Reading the interface of a minibinder against ArsD

The starting design is a 93-residue minibinder that lays its beta strands against a largely helical patch of ArsD, the bacterial arsenite efflux transporter metallochaperone. Every structure and binding outcome here is a prediction, with no experiment behind it.

Target sequence: MKTIEIFDPSLCCSTGVCGPSVDTDLMRIASSLDKLKKQGAIILRHNLNTEPQAYIDHPLVNEQLTKFGVDILPITVVDGEIVLTKKYPTDAQLENWTGLTI

Starting binder: PSREEMIDMLVEILRRVAEEYGLDPDRVRIEVDRRRGKATLYVDDEELFIAWILRRKGRPVFMFILDRGGRRDWPPIEVEEYDVEEIVEILLQ

Predicted starting complex, target first:
Amino acid sequence: MKTIEIFDPSLCCSTGVCGPSVDTDLMRIASSLDKLKKQGAIILRHNLNTEPQAYIDHPLVNEQLTKFGVDILPITVVDGEIVLTKKYPTDAQLENWTGLTI
Amino acid sequence: PSREEMIDMLVEILRRVAEEYGLDPDRVRIEVDRRRGKATLYVDDEELFIAWILRRKGRPVFMFILDRGGRRDWPPIEVEEYDVEEIVEILLQ
Repeated sequence: MKTIEIFDPSLCCSTGVCGPSVDTDLMRIASSLDKLKKQGAIILRHNLNTEPQAYIDHPLVNEQLTKFGVDILPITVVDGEIVLTKKYPTDAQLENWTGLTI
Repeated sequence: PSREEMIDMLVEILRRVAEEYGLDPDRVRIEVDRRRGKATLYVDDEELFIAWILRRKGRPVFMFILDRGGRRDWPPIEVEEYDVEEIVEILLQ
């Protein structure tokens, strides 16, 4: 089973529901990741607003941020390799990496 | 600098940046989390600026989150390379 890490940009919350506005892609990714976690997938999620040390300590993520700035976020890391930048994974990508069905 | 000196630097930097942004000091509140090395500036109870004491290769760095995008929130600033005035200037560029 592959480990998925998502390095979010600075977010008020990971669900995208932080006041009057709603980000539907954030709602989708939060729901999809929760469904996979409940099936035993190993998924870690970091928020630049609350866990900046994790971004400094990850050499590949830090390198991307240094080269391209914070607009490179979000970054998806699967088994220690960057597989996606600037967008959240689709459900199909998540299913492919975990071998599970959302 | 000591951890307490770095916390004092963060608070001063946040106040100076808020002043330069024209924020009303009566609406500004700064909270410090000394365990985590974090300072948060609120305006009317809404988080506006966040500052962190972090480490990079064993050396202290400051990281500031001053905006939700389009700003230079990266890379973290080497604490030992700059004084408060210089850091404020970097953040306002």

On the binder's third strand, W52 rests on target P52, L54 covers target P52, Q53 and I56, and R56 leans on I56, while R55 makes a backbone hydrogen bond to Q53. Binder M63, on the fourth strand, meets target L48 and P52. On the fifth, P76 touches target I56, and W74 lies against target Y55, I56 and L65 and hydrogen bonds to N62. This design is the current lead until a mutant beats it.

W52M/R55T gives a large predicted loss. No reliable bound pose emerges, so the fate of the contacts with target P52 and Q53 is unknown. Losing the broad indole over the proline is a plausible cause, but this pair cannot separate the two substitutions.

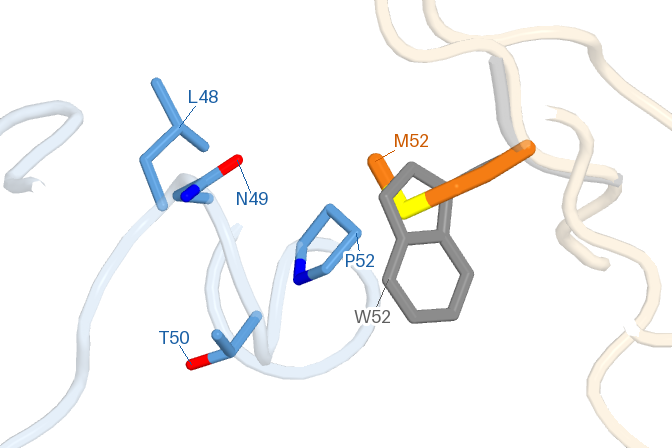
W52M is overlaid on the earlier pose near target L48, N49, T50 and P52, with the old side chain gray, the new one orange and target residues blue. Here and below, any dashes link polar atoms that lie close in one sampled model; the discussion ignores those that don't recur across predictions.

I50N/W74V is predicted to impair binding. Binder I50, on the third strand, only grazes target N49, whereas W74 spans Y55, I56 and L65. Valine has neither that reach nor a side-chain donor for target N62, which may be why the mutant cannot be placed with confidence.

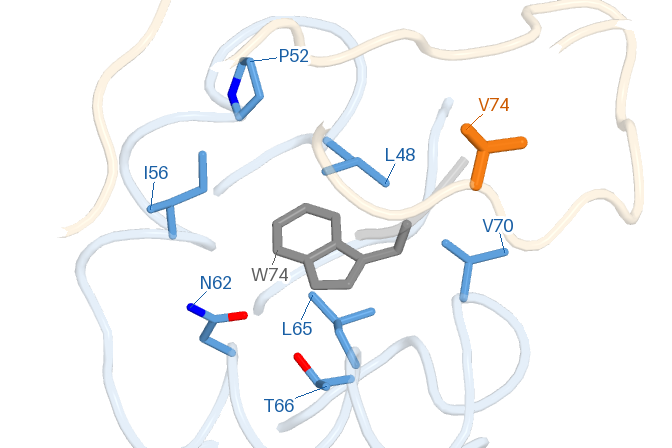
W74V is overlaid on the earlier pose, near target I56, N62, L65 and V70.

L54E is predicted to be strongly deleterious, and leaves no trustworthy pose. Leucine fits against target P52, Q53 and I56, and a carboxylate there would probably shed water without finding a compensating charge.

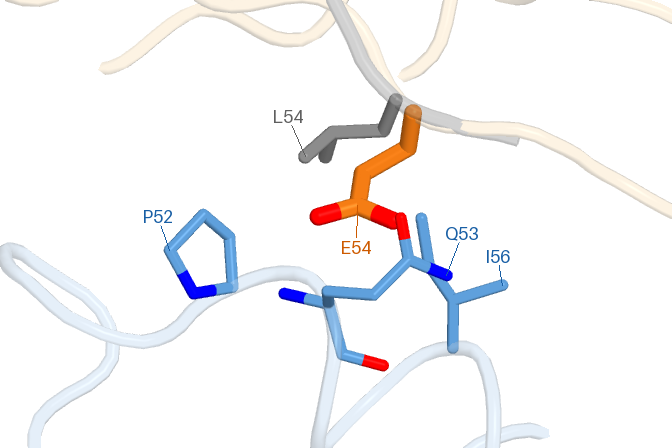
L54E is set into the earlier pose beside target P52, Q53 and I56.

M63L brings a predicted gain and becomes the current lead. Leucine touches target L48 and P52 more lightly than methionine, but binder I65 now meets L48, and target N49 gains packing from binder W52 and a hydrogen bond from binder E47. The shorter side chain may let the surrounding sheet settle closer.

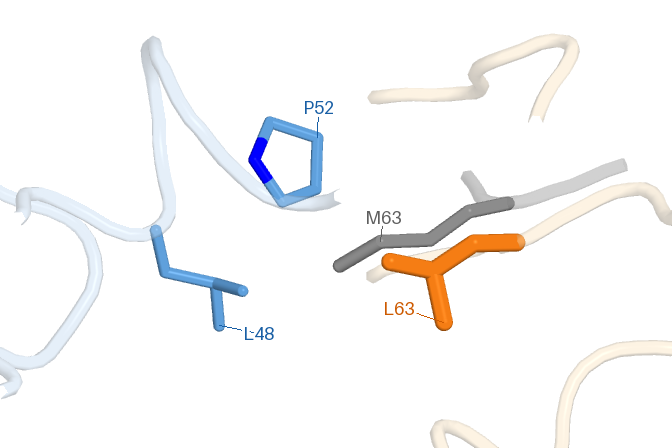
M63L is shown with target L48 and P52.

With D67I/W74Y, the predicted loss is large. Binder D67 is a loop residue without a lasting target contact, while W74 by now also reaches target T66. Suspicion falls on the smaller tyrosine ring, although there is no dependable pose to confirm it.

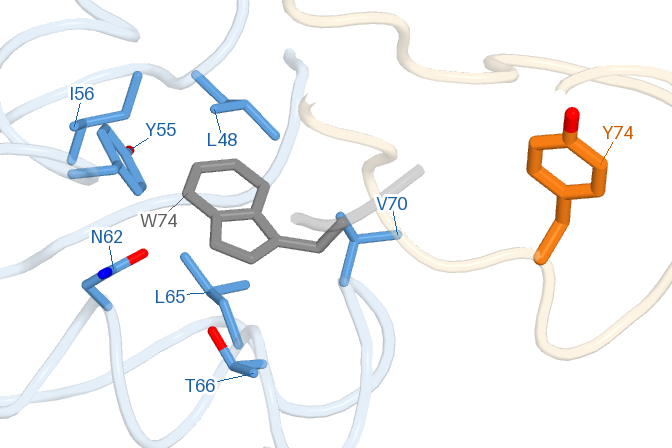
W74Y is overlaid on the earlier pose among target Y55, I56, N62, L65 and T66.

R72G/P76V is predicted to improve binding, and both substitutions are carried forward. In the binder's loop, R72 has no steady partner, while G72 brushes target T66. V76 trades the proline's packing on target I56 for light contact with I56 and N62. Binder W74 gains target V70, though the E47 hydrogen bond and the R56 packing are lost. Extra backbone freedom on either side of W74 may help it seat.

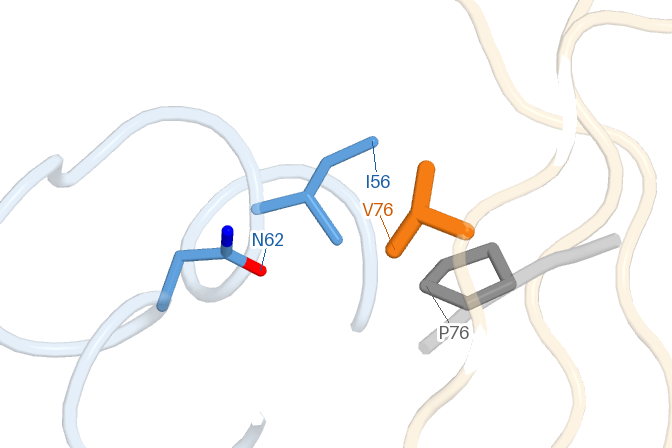
P76V is shown beside target I56 and N62.

R56K/I77F comes out as a predicted loss. Binder K56 sits against target I56 more firmly than the arginine now does, and fifth-strand position 77 makes no steady contact with either side chain. Binder W74 loses target T66, which may outweigh the lysine's packing.

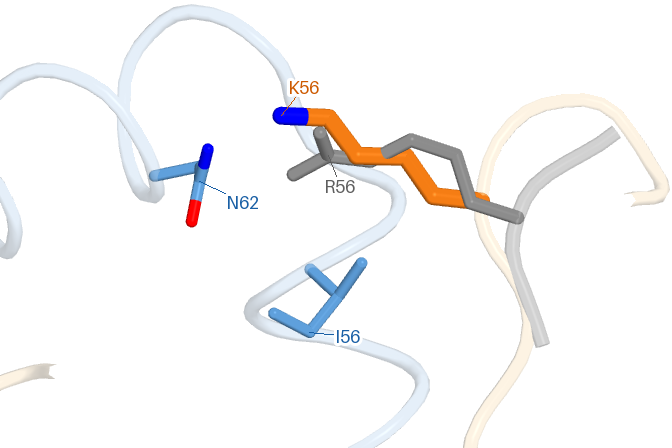
Binder substitution R56K appears with target I56 and N62.

L54W is predicted to impair binding severely. The leucine's fit against target P52, Q53 and I56 gives way to an uncertain pose. Tryptophan is probably too bulky, suggesting that hydrophobicity alone is not enough here.

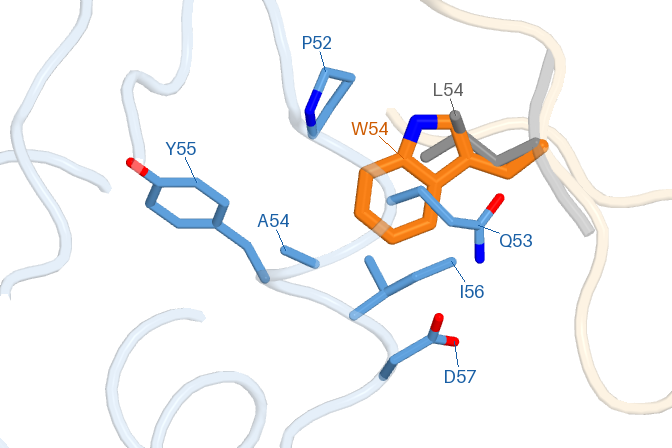
L54W is laid onto the earlier pose, facing target P52 through D57.

For L63E, the result is a large predicted loss, with no convincing pose. Binder L63 only skims target P52 and I56 in the current lead, yet these nonpolar surroundings seem to accept methionine or leucine far more readily than a charge.

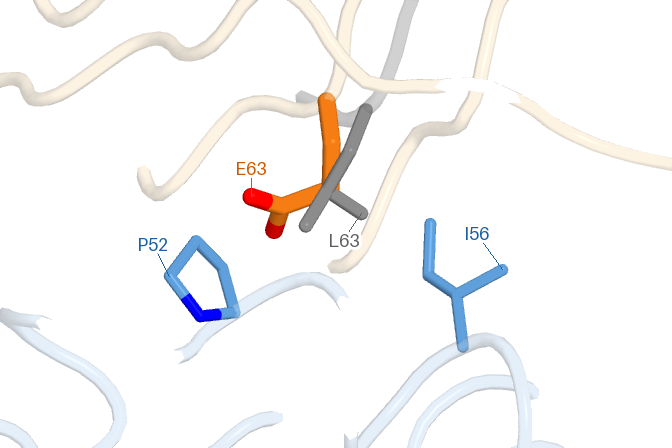
L63E is shown near target P52 and I56.

D45G is predicted to be neutral and is not kept. Neither aspartate nor glycine at this binder loop position holds a contact with the target.

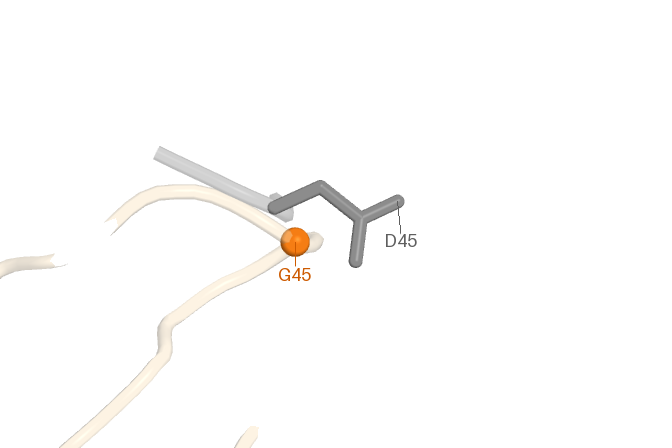
D45G is shown with no target residue close enough to draw.

T40V/R55E leaves predicted binding about the same, so the current lead stands. Binder position 40, on the second strand, stays out of contact, and W52 loses its packing on target N49. E55 keeps the hydrogen bond to target Q53, presumably because a backbone bond can survive reversal of the side chain's charge.

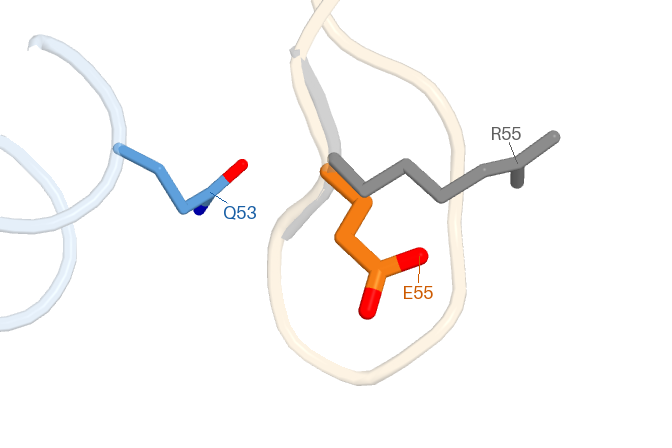
R55E is shown beside target Q53.

F49L/R55E makes no appreciable difference to predicted binding. Binder position 49, on the third strand, engages the target neither before nor after, and the bond to target Q53 persists. A backbone hydrogen bond appears between binder G72 and target V70, but the mutant does not displace the current lead.

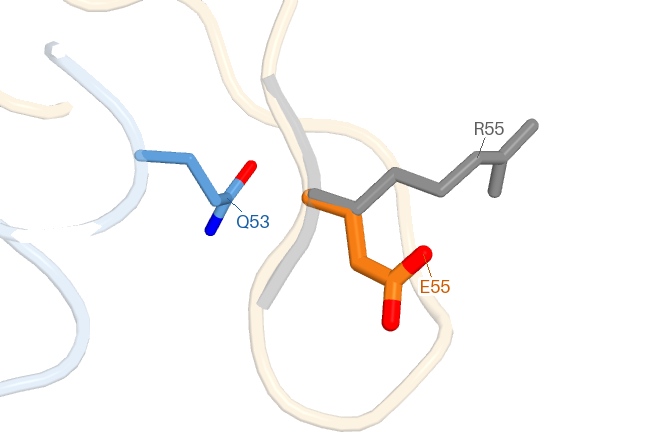
Target Q53 is drawn next to R55E.

R36Q/W74Y is predicted to be highly deleterious. Binder loop residue R36 grazes target N49 and T50, and Q36 only N49. Y74 keeps target I56, L65 and V70 but gives up L48, Y55, T66 and the hydrogen bond to N62. The pose shifts, bringing binder R56 and V76 against target I56. Tyrosine seems unable to replace the indole, though it is never tested alone.

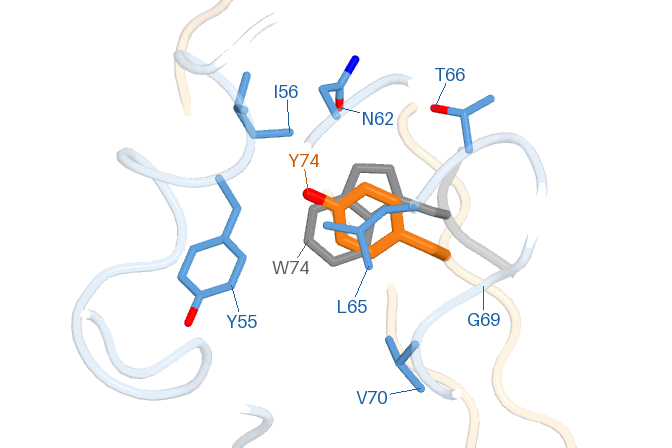
W74Y is shown among target Y55, I56, N62, L65, T66 and V70.

R55E/K57N is neutral in the prediction and is set aside. The backbone bond to target Q53 again holds, and binder loop position 57 has no stable contact as lysine or asparagine.

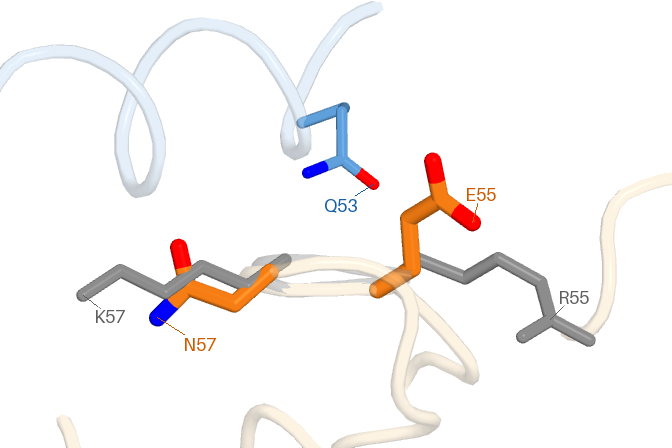
R55E and K57N appear with target Q53.

G69E/P75F is predicted to be beneficial, making it the current lead. Binder loop position 69 loses its faint contact with target D71, and neither E69 nor fifth-strand position 75 steadily touches the target. Instead, binder R71 and G72 both gain backbone-to-backbone hydrogen bonds with target V70. One or both substitutions may favor a loop shape that allows this pairing.

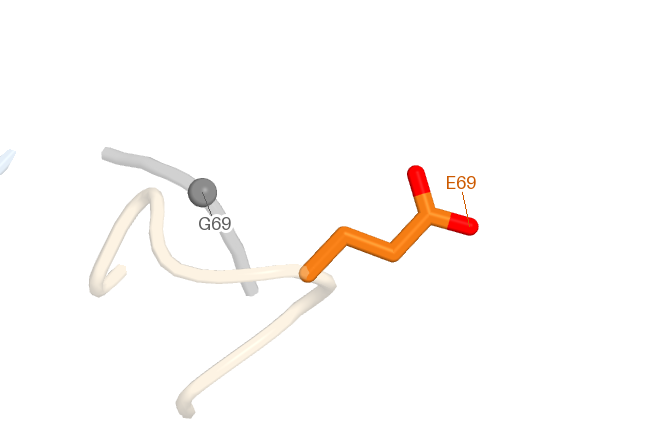
G69E is shown with the old binder laid onto the new pose and no target residue near enough to draw.

E46W/L54I produces a large predicted loss. Third-strand E46 brushes target T15, whereas W46 has no steady contact, and I54 still meets target P52, Q53 and I56. Binder R56 and L63 gain packing on target I56, and I65 on target V70, but W74 loses I56 and binder R36 loses a hydrogen bond to the target N49 backbone. Isoleucine's beta branch may disturb its neighbors, though the contacts do not settle the cause.

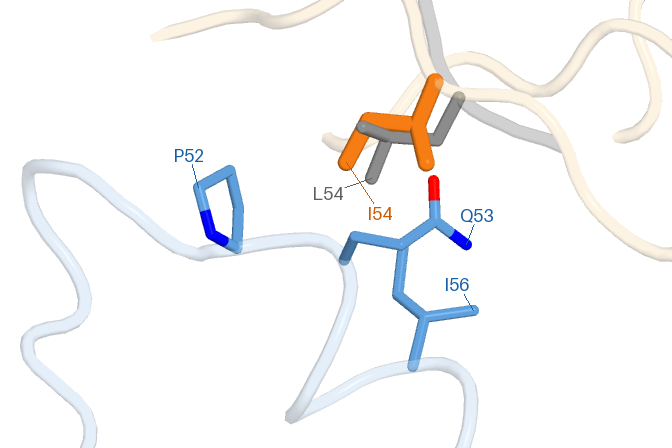
L54I is shown against target P52, Q53 and I56.

D45M/W52A is predicted to impair binding sharply. Binder position 45 remains out of contact, while alanine gives up the tryptophan's hold on target N49 and P52. Binder R36 and R71 lose their hydrogen bonds, although R56 and V76 gain packing on target I56. Since position 45 tolerates glycine, W52A is the likelier cause.

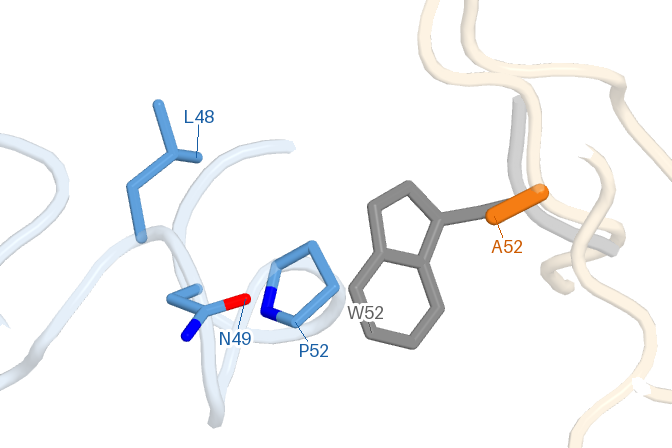
W52A is shown with target L48, N49 and P52.

R56M yields no real predicted change and is not adopted. Methionine lies against target I56, where arginine only grazes I56 and N62, but binder R71 loses its backbone bond to target V70. The two effects may cancel.

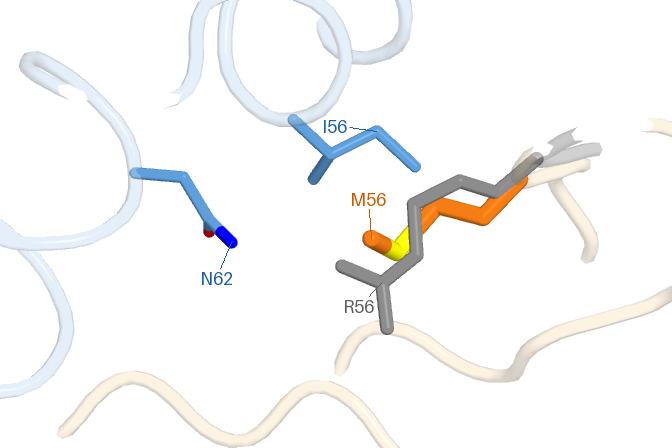
Binder substitution R56M is drawn with target I56 and N62.

The best design overall carries M63L/G69E/R72G/P75F/P76V, with a large predicted gain over the start and a confidently modelled interface.

Final binder: PSREEMIDMLVEILRRVAEEYGLDPDRVRIEVDRRRGKATLYVDDEELFIAWILRRKGRPVFLFILDREGRGDWFVIEVEEYDVEEIVEILLQ

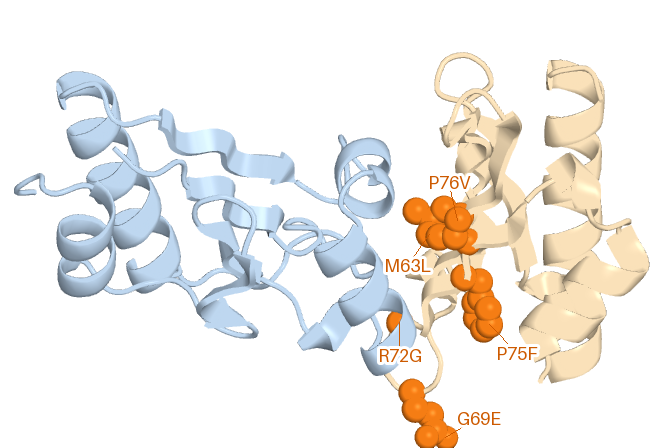
The final complex has the target in pale blue and the binder in pale orange, with side chains that differ from the start as orange spheres.

The predictions favor a binder anchored by W74, L54 and W52. Binder W74 supplies a broad ring across target L48, Y55, I56, L65, T66 and V70, plus a hydrogen bond to N62. L54 suits the spot formed by target P52, Q53 and I56, and W52 covers target N49 and P52. Beside them, the models prefer leucine at binder position 63, with I65 resting on target L48.

Around that core, the favored hydrogen bonds involve backbone: binder R36 to target N49, R55 to target Q53, and R71 and G72 to target V70. Binder positions 45, 55 and 57 appear tolerant, and extra packing from binder position 56 brings no predicted gain. The predictions argue against negative charge at binder position 54 or 63, a bulkier or beta-branched residue at 54, and anything smaller in place of W52 or W74.